# Minibinder variants against cytochrome c6

The target is cytochrome c6: MRMLKALLSLFMVLLISGCGEEAVEGRWYAQAQVNRGKQVFVENCAECHGRSAQGAFNWRSPLDDGAYPPPPLNGSAHAWHHSFDTLMRTIDKGGIPVGGQMPAFEDKLSEGEKEAAIAYFQSQWDDRIYKAWLDRGGR

The starting binder is: NEALRRLIRDLLKDDGLSEEQFQDTFQKVQLQNQIREHHRQQLQQARQQGNPNPIIYTIEDIEKIFPEDDKYVWTIIDAILM

This is the structural model for those sequences.
Amino acid sequence: MRMLKALLSLFMVLLISGCGEEAVEGRWYAQAQVNRGKQVFVENCAECHGRSAQGAFNWRSPLDDGAYPPPPLNGSAHAWHHSFDTLMRTIDKGGIPVGGQMPAFEDKLSEGEKEAAIAYFQSQWDDRIYKAWLDRGGR
Amino acid sequence: NEALRRLIRDLLKDDGLSEEQFQDTFQKVQLQNQIREHHRQQLQQARQQGNPNPIIYTIEDIEKIFPEDDKYVWTIIDAILM
Repeated sequence: MRMLKALLSLFMVLLISGCGEEAVEGRWYAQAQVNRGKQVFVENCAECHGRSAQGAFNWRSPLDDGAYPPPPLNGSAHAWHHSFDTLMRTIDKGGIPVGGQMPAFEDKLSEGEKEAAIAYFQSQWDDRIYKAWLDRGGR
Repeated sequence: NEALRRLIRDLLKDDGLSEEQFQDTFQKVQLQNQIREHHRQQLQQARQQGNPNPIIYTIEDIEKIFPEDDKYVWTIIDAILM
């Protein structure tokens, strides 16, 4: 009687703990982070990078001031060369101090919002690009 | 360019960058900044002086200059391209 009640209580705790935030198969992020990240991305990033992180239409050619337009973040360009920590710091600091155009977001977005935005655009990476990212120490 | 050096070290601090790797990355970042200034001057001259053939580099040209497998360079150069 006591052992059965203890097993049922442990089983209920394990079930509750297992319900919520399981990572997508083979990925670091949960689907909930991707869903949240889409909203963060649309509100903060998509005006420049596109709603599907496809980049500006003319991103391959320089603008009149010599800078390039915002690149794709969907795995078709160079974003997969950045580690996760570097992606977080790039969102924090932007590109302006090194001659880019991207603003800093460290005072606008929380850690969780930045992580979610990364989860959203990494969800656009096919498995080949994601694996290449992992193999280069991206995680 | 002490601000630039500090930013590069900050962006790469968790990757365990050697001093040799840092100096190589810094020189490549300086090259990319020179390319960007070259574009600004060429495009300004084309507008002001009617130069029909400004010398510009596309992203494809940049990809030929820098090795795709150099993660330190692309970490920083991609931040410049953003």

All structures and binding outcomes here come from computation, not measurement.

## The Trp59 to Pro71 loop and Val98 of the target

Under the binder substitutions Ile56 to Val and Ile59 to Ser, predicted binding is far worse than for the starting design, which serves as the template (the best design so far). In the template, Ile56 rests on target Pro62, while Ile59 lies against target Trp59, Arg60 and Tyr68 and shares a backbone hydrogen bond with Arg60. The variant cannot be placed reliably on the target. Both side chains shrink, so lost nonpolar contact is a plausible cause.

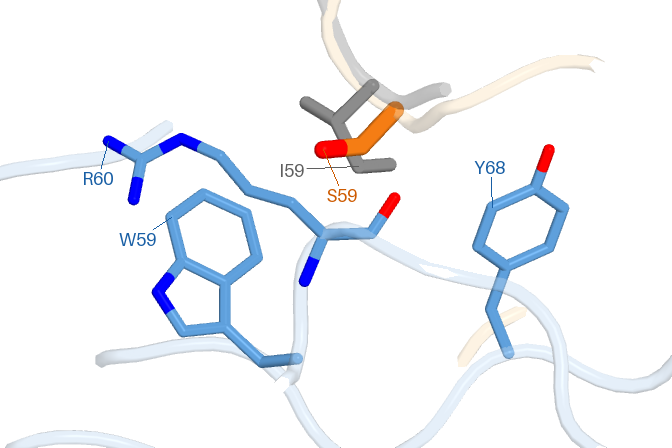
Binder Ile59 to Ser beside target Trp59, Arg60 and Tyr68, with the old side chain gray, the new one orange and target residues blue. Dashes in these pictures mark polar contacts in a single prediction; some don't hold up in repeat predictions, and the text doesn't count them.

Predicted binding after His39 to Asn and Met82 to Trp is on par with that of the template, which is kept. Asn39 stays against target Pro62 and trades packing on Gly66 and Tyr68 for a hydrogen bond to Tyr68. Trp82 retains target Pro71 and Met102 and also reaches Leu73, Leu87 and Thr90. Binder helix 1 loses some packing, which may offset these gains.

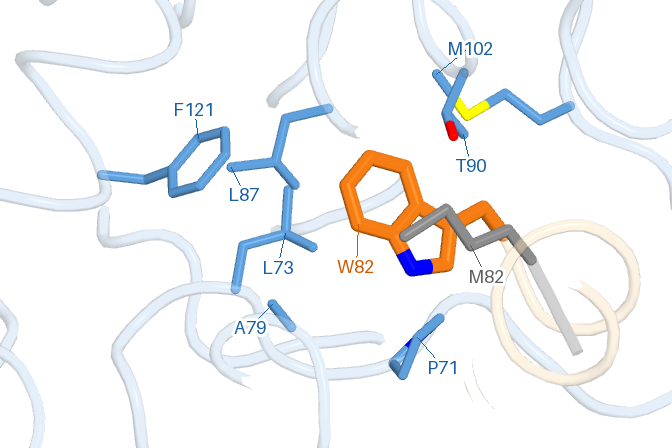
Binder Met82 to Trp among target Pro71, Leu73, Leu87, Thr90 and Met102.

The modelled interface after Ile62 to Val and Ile80 to Leu is plausibly less stable, and neither substitution is retained. Binder residue 62 only grazes target Tyr68 in either form, and residue 80 still sits against target Val98. These contacts do not explain the decline.

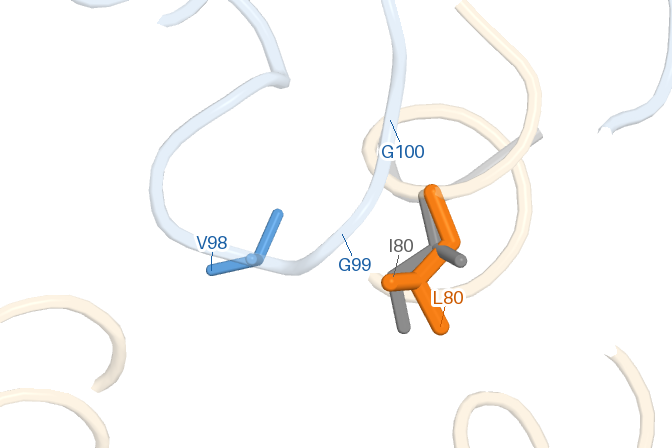
Binder Ile80 to Leu near target Val98, Gly99 and Gly100.

## Around target His78, Asp64 and Gly99

Under Glu68 to Tyr and Ala79 to Thr, computed binding is essentially unaffected, so the template stands. Binder Glu68 has a backbone hydrogen bond with target His81, whereas the tyrosine leans on target His78 and Trp80. Binder residue 79 remains at the fringe of contact. One modest interaction may simply replace another.

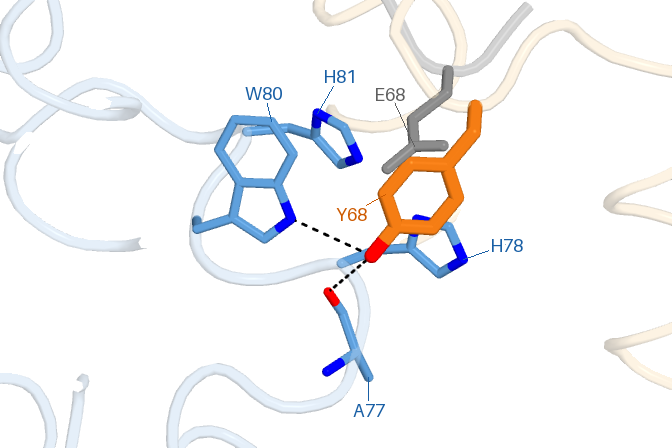
Binder Glu68 to Tyr beside target His78, Trp80 and His81.

Binding after Arg47 to His and Asp78 to Lys is predicted to be far worse than that of the template, and the variant is set aside. In the template, Arg47 forms a salt bridge with target Asp64, and Asp78 sits against target His78 and His82, hydrogen bonding to the latter. No dependable bound structure emerges for the variant. Lysine is longer than aspartate and cannot accept a hydrogen bond when charged, and histidine is a poor salt bridge partner, so either substitution could contribute.

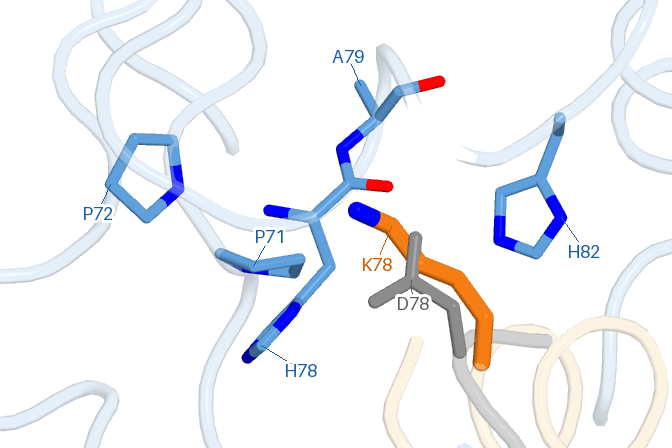
Binder Asp78 to Lys near target Pro71, His78 and His82.

After Arg36 to Tyr and Thr58 to Trp, the interface is predicted to be less stable, and the template is unchanged. Binder Arg36 lies along target Gly66, Ala67 and Gly99 and hydrogen bonds to the Gly99 backbone, while binder Thr58 hardly meets the target. The variant's placement is uncertain. Rigid aromatic rings may fit these loops poorly, and tyrosine lacks arginine's flexible reach.

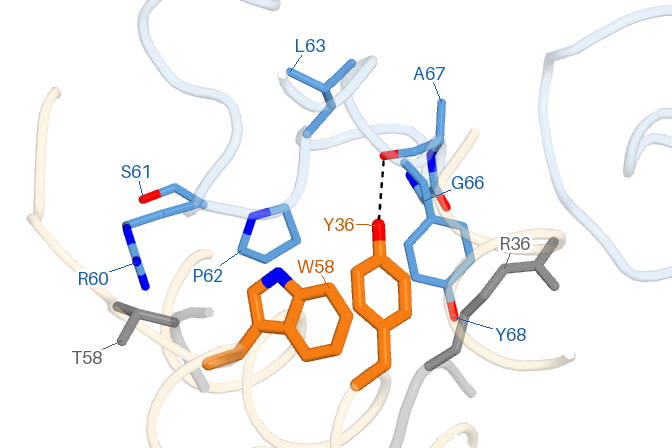
Binder Arg36 to Tyr and Thr58 to Trp along target Arg60, Pro62, Gly66, Ala67 and Tyr68.

## The target helix around Arg89, and Tyr68

Under Leu11 to Phe and Gln32 to Phe, predicted binding is far better, and this variant becomes the template. Binder Leu11 lies against target Arg89 and Thr90. Phe11 instead meets target Lys93, keeping a backbone hydrogen bond with Arg89 but not with Thr86. An aromatic ring can cover the nonpolar stem of a lysine, which may help here. Binder Gln32 skims target Tyr68, and Phe32 has no consistent partner in this model. Elsewhere, binder Ile76 meets target Val98 as Leu4 and Leu7 leave it, and binder Asp78 gains a hydrogen bond to target His78. The gain belongs to the pair, since neither substitution is tested alone.

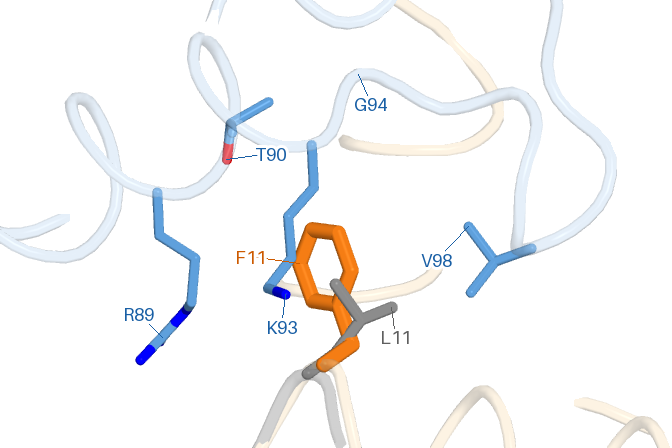
Binder Leu11 to Phe near target Arg89, Thr90 and Lys93, with the old binder laid onto the new pose.

Computed binding after Glu60 to His and Leu81 to Lys is worse than that of the new template, so both are dropped. His60 loses the glutamate's packing and salt bridge with target Arg60. Lys81 still touches target Tyr68 but brings a charge to a nonpolar contact, and binder Asp78 loses its hold on target His78. Any of these changes could matter.

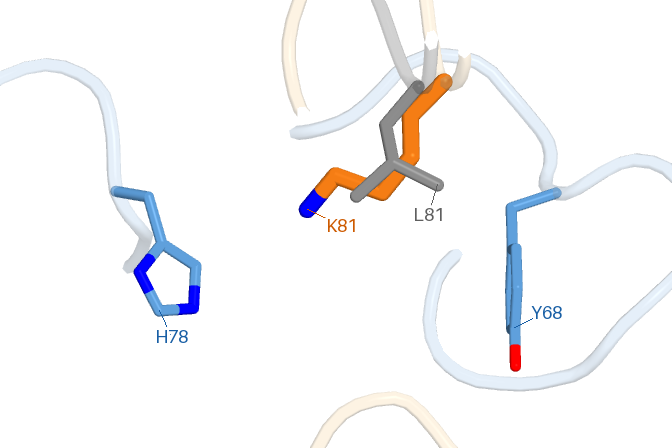
Binder Leu81 to Lys beside target Tyr68 and His78.

The modelled interface after Phe11 to Glu and Leu81 to Met is plausibly less stable, and the template stays. Glu11 gives up the packing on target Lys93 and the backbone hydrogen bond with Arg89, which it now only brushes despite their opposite charges. Met81 keeps the contact with target Tyr68. This target helix may favor nonpolar cover at binder position 11, though methionine could share in the loss.

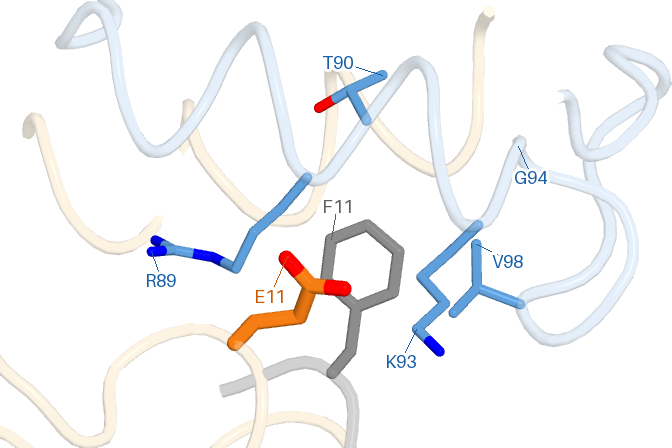
Binder Phe11 to Glu near target Arg89, Thr90 and Lys93.

Under Leu7 to Tyr and Asp24 to Glu, binding is expected to be better, and both substitutions enter the template. Binder Leu7 touches target Pro97, whereas Tyr7 rests on target Val98 and hydrogen bonds to the Gly94 backbone. A ring tipped with a hydroxyl plausibly suits a loop offering both nonpolar surface and exposed backbone. Binder Leu4 and Arg36 also engage target Val98, and Phe11 reaches target Thr90, although the binder's C-terminal region loses some packing. Binder residue 24 has no lasting contact in either form, but its share is not isolated.

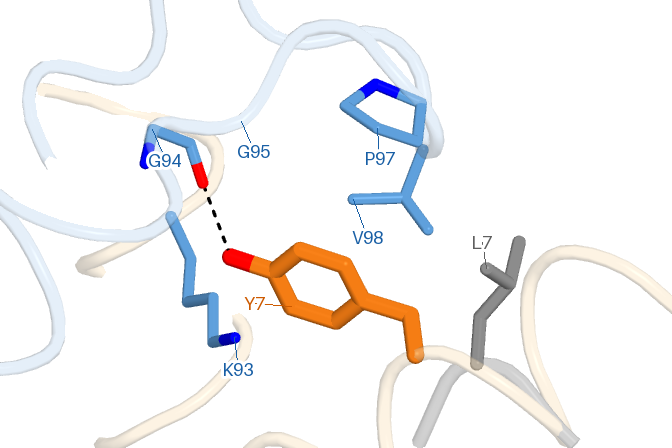
Binder Leu7 to Tyr beside target Gly94, Pro97 and Val98.

## Target loops and the charges at Asp64 and Lys93

Predicted binding after Arg36 to Met and Arg47 to Gln is worse than that of the template, which keeps both arginines. Binder Arg36 lies on target Tyr68 and hydrogen bonds to the backbones of Val98 and Gly99. The methionine side chain cannot donate such bonds and scarcely reaches Tyr68. Gln47 loses the salt bridge with target Asp64, and binder Phe32 and His39 both come off target Tyr68. The decline plausibly reflects lost polar anchoring and looser packing around that ring.

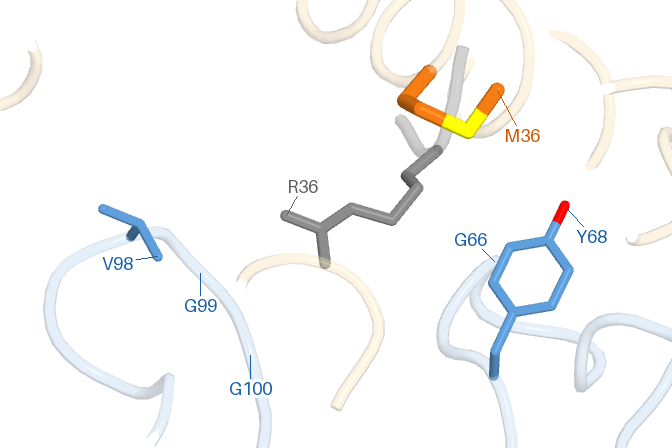
Binder Arg36 to Met near target Tyr68, Val98 and Gly99.

After Asp10 to Ala and Ile59 to Val, the computed interface is plausibly less stable, and the variant is not carried forward. Ala10 cannot make the aspartate's salt bridge with target Lys93. Val59 keeps the contacts with target Trp59, Arg60 and Tyr68, including the backbone hydrogen bond, but offers less surface. A salt bridge gained between binder Asp14 and target Arg89 apparently does not compensate.

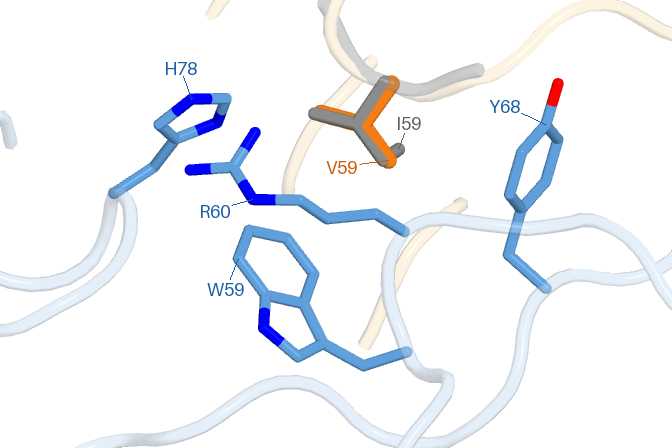
Binder Ile59 to Val beside target Trp59, Arg60 and Tyr68.

Under Asp10 to Glu and Leu81 to Pro, predicted binding is far worse, and the template holds. Glu10 preserves the charge yet loses the salt bridge with target Lys93, suggesting that length matters. Pro81 touches target Tyr68 and Pro71, while binder Arg36 no longer lies on Tyr68. Proline lacks a backbone amide hydrogen and may distort the end of binder helix 4, a cost that contacts alone would not show.

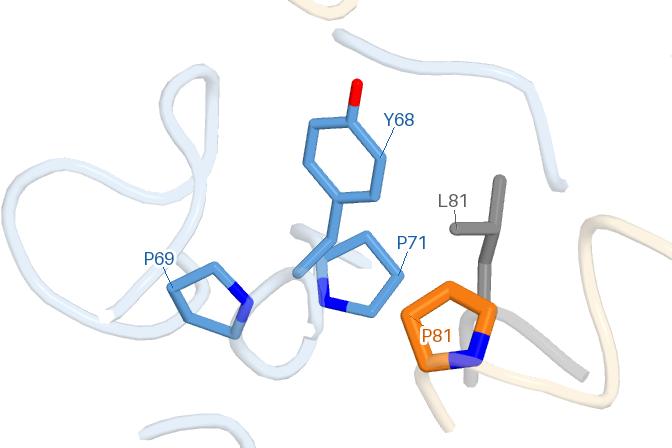
Binder Leu81 to Pro beside target Tyr68, Pro69 and Pro71.

## From target Arg60 to Lys93

Binding after His39 to Asn and Thr75 to Asp is predicted to be better than that of the template, and this variant replaces it. Asn39 again keeps target Pro62 and exchanges packing on Tyr68 for a hydrogen bond. Where binder Thr75 only skirts target His82 and Thr86, Asp75 hydrogen bonds to His82 and settles against Thr86. Short polar side chains seem well matched to these partners. Asn39 gave no net gain alongside Trp82, which hints at a role for Asp75, but the templates differ.

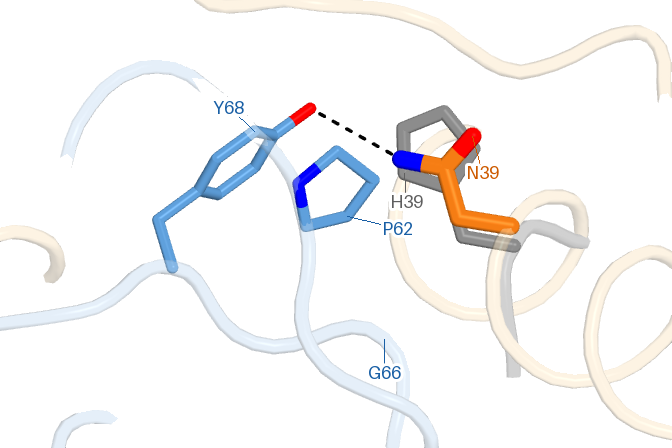
Binder His39 to Asn near target Pro62, Gly66 and Tyr68.

The modelled interface after Glu60 to Tyr and Ala79 to Ser is plausibly as stable as before, so the template is retained. Tyr60 stays against target Arg60, with a hydrogen bond replacing the salt bridge. Given that His60 lost this partner in a weaker variant, contact with Arg60 may matter more than charge. Binder Ser79, like the alanine, is only marginally in contact with target Thr90, Gly94 and Gly95.

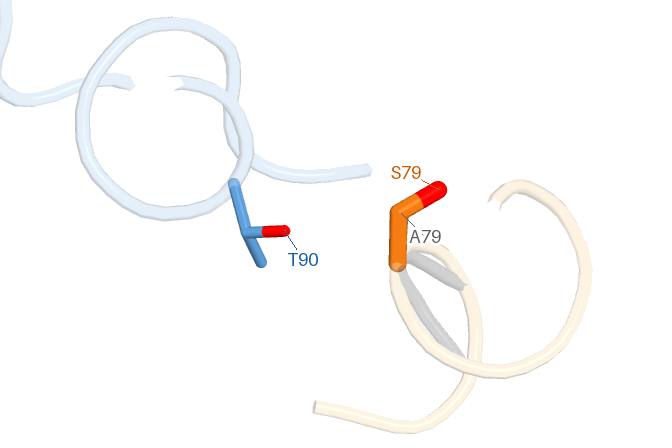
Binder Ala79 to Ser beside target Thr90.

Under Phe11 to Asp and Thr58 to Glu, computed binding is worse, and neither is adopted. Asp11 forms a salt bridge with target Arg89, and Glu58 gains a hydrogen bond to target Ser61. However, the phenylalanine's packing across target Thr86, Arg89, Thr90 and Lys93 disappears, as do the bridge from binder Asp10 to target Lys93 and part of binder Arg36's hold on target Val98 and Gly99. As with Glu11, a complementary charge appears to be a poor exchange for the ring.

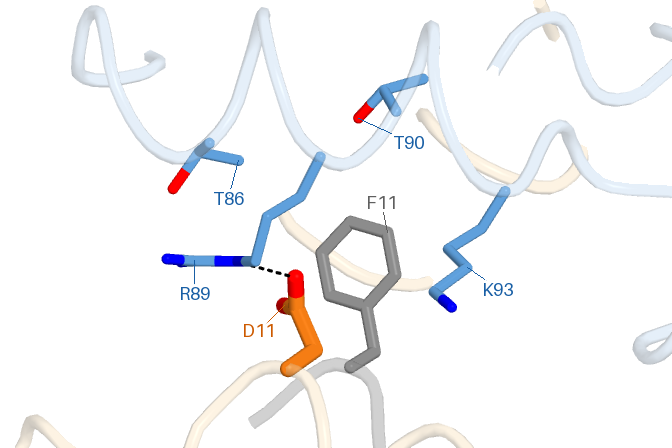
Binder Phe11 to Asp against target Thr86, Arg89, Thr90 and Lys93.

Predicted binding after Arg47 to Gln and Leu81 to Ile is on par with that of the template, which remains in place. Gln47 again gives up the salt bridge with target Asp64. Ile81 keeps target Tyr68 and adds Pro71, and binder Ile62 also meets Tyr68. Either the bridge is worth little or the extra packing offsets it. The first reading would implicate Met36 in the earlier decline with Gln47.

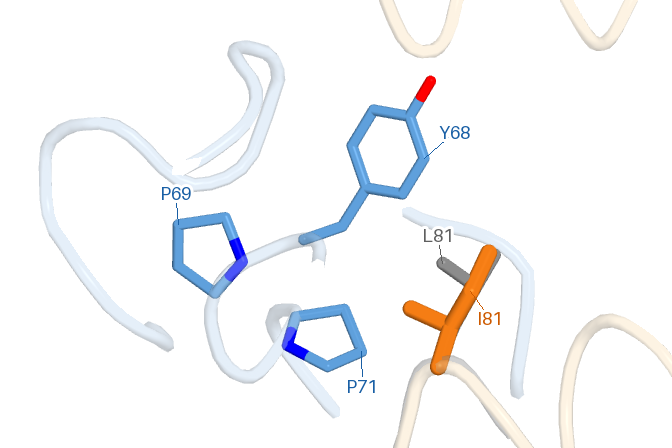
Binder Leu81 to Ile beside target Tyr68, Pro69 and Pro71.

## The whole interface

The best design overall carries Tyr7, Phe11, Glu24, Phe32, Asn39 and Asp75. It is predicted to bind far better than the starting design, and its interface is modelled with confidence.

Its sequence is: NEALRRYIRDFLKDDGLSEEQFQETFQKVQLFNQIREHNRQQLQQARQQGNPNPIIYTIEDIEKIFPEDDKYVWDIIDAILM

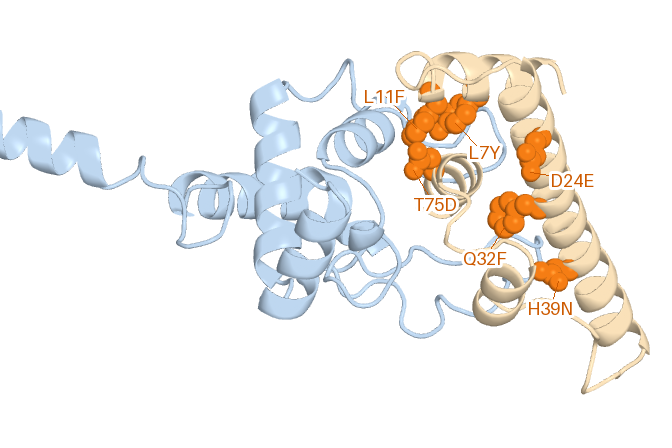
The final complex, with the target pale blue, the binder pale orange and side chains that differ from the start as orange spheres.

Because substitutions come in pairs, preferences at single positions are inferences. On binder helix 1, the predictions favor aromatic side chains: Phe11 across the target helix from Thr86 to Lys93, and Tyr7 at target Gly94 and Val98. Beside them, the short acid Asp10 pairs with target Lys93.

Target Tyr68 is a hub, surrounded by binder Phe32, Arg36, Asn39, Ile59 and Leu81. Here the predictions favor a long hydrogen bond donor at 36 to reach the backbone of target Val98 and Gly99, a full-sized isoleucine at 59, and leucine or isoleucine at 81. They also favor aspartates at binder 75 and 78 facing the target's His78 and His82 patch, and glutamate or tyrosine at binder 60 to engage target Arg60. Binder positions 68, 79 and 82 appear more tolerant.

The predictions disfavor variants that put an acid at binder 11, replace Arg36, shrink Ile59, reverse the charge at 78, or place lysine or proline at 81. Overall, they favor adding hydrogen bonds where nonpolar packing is largely preserved, and avoiding salt bridges gained at its expense.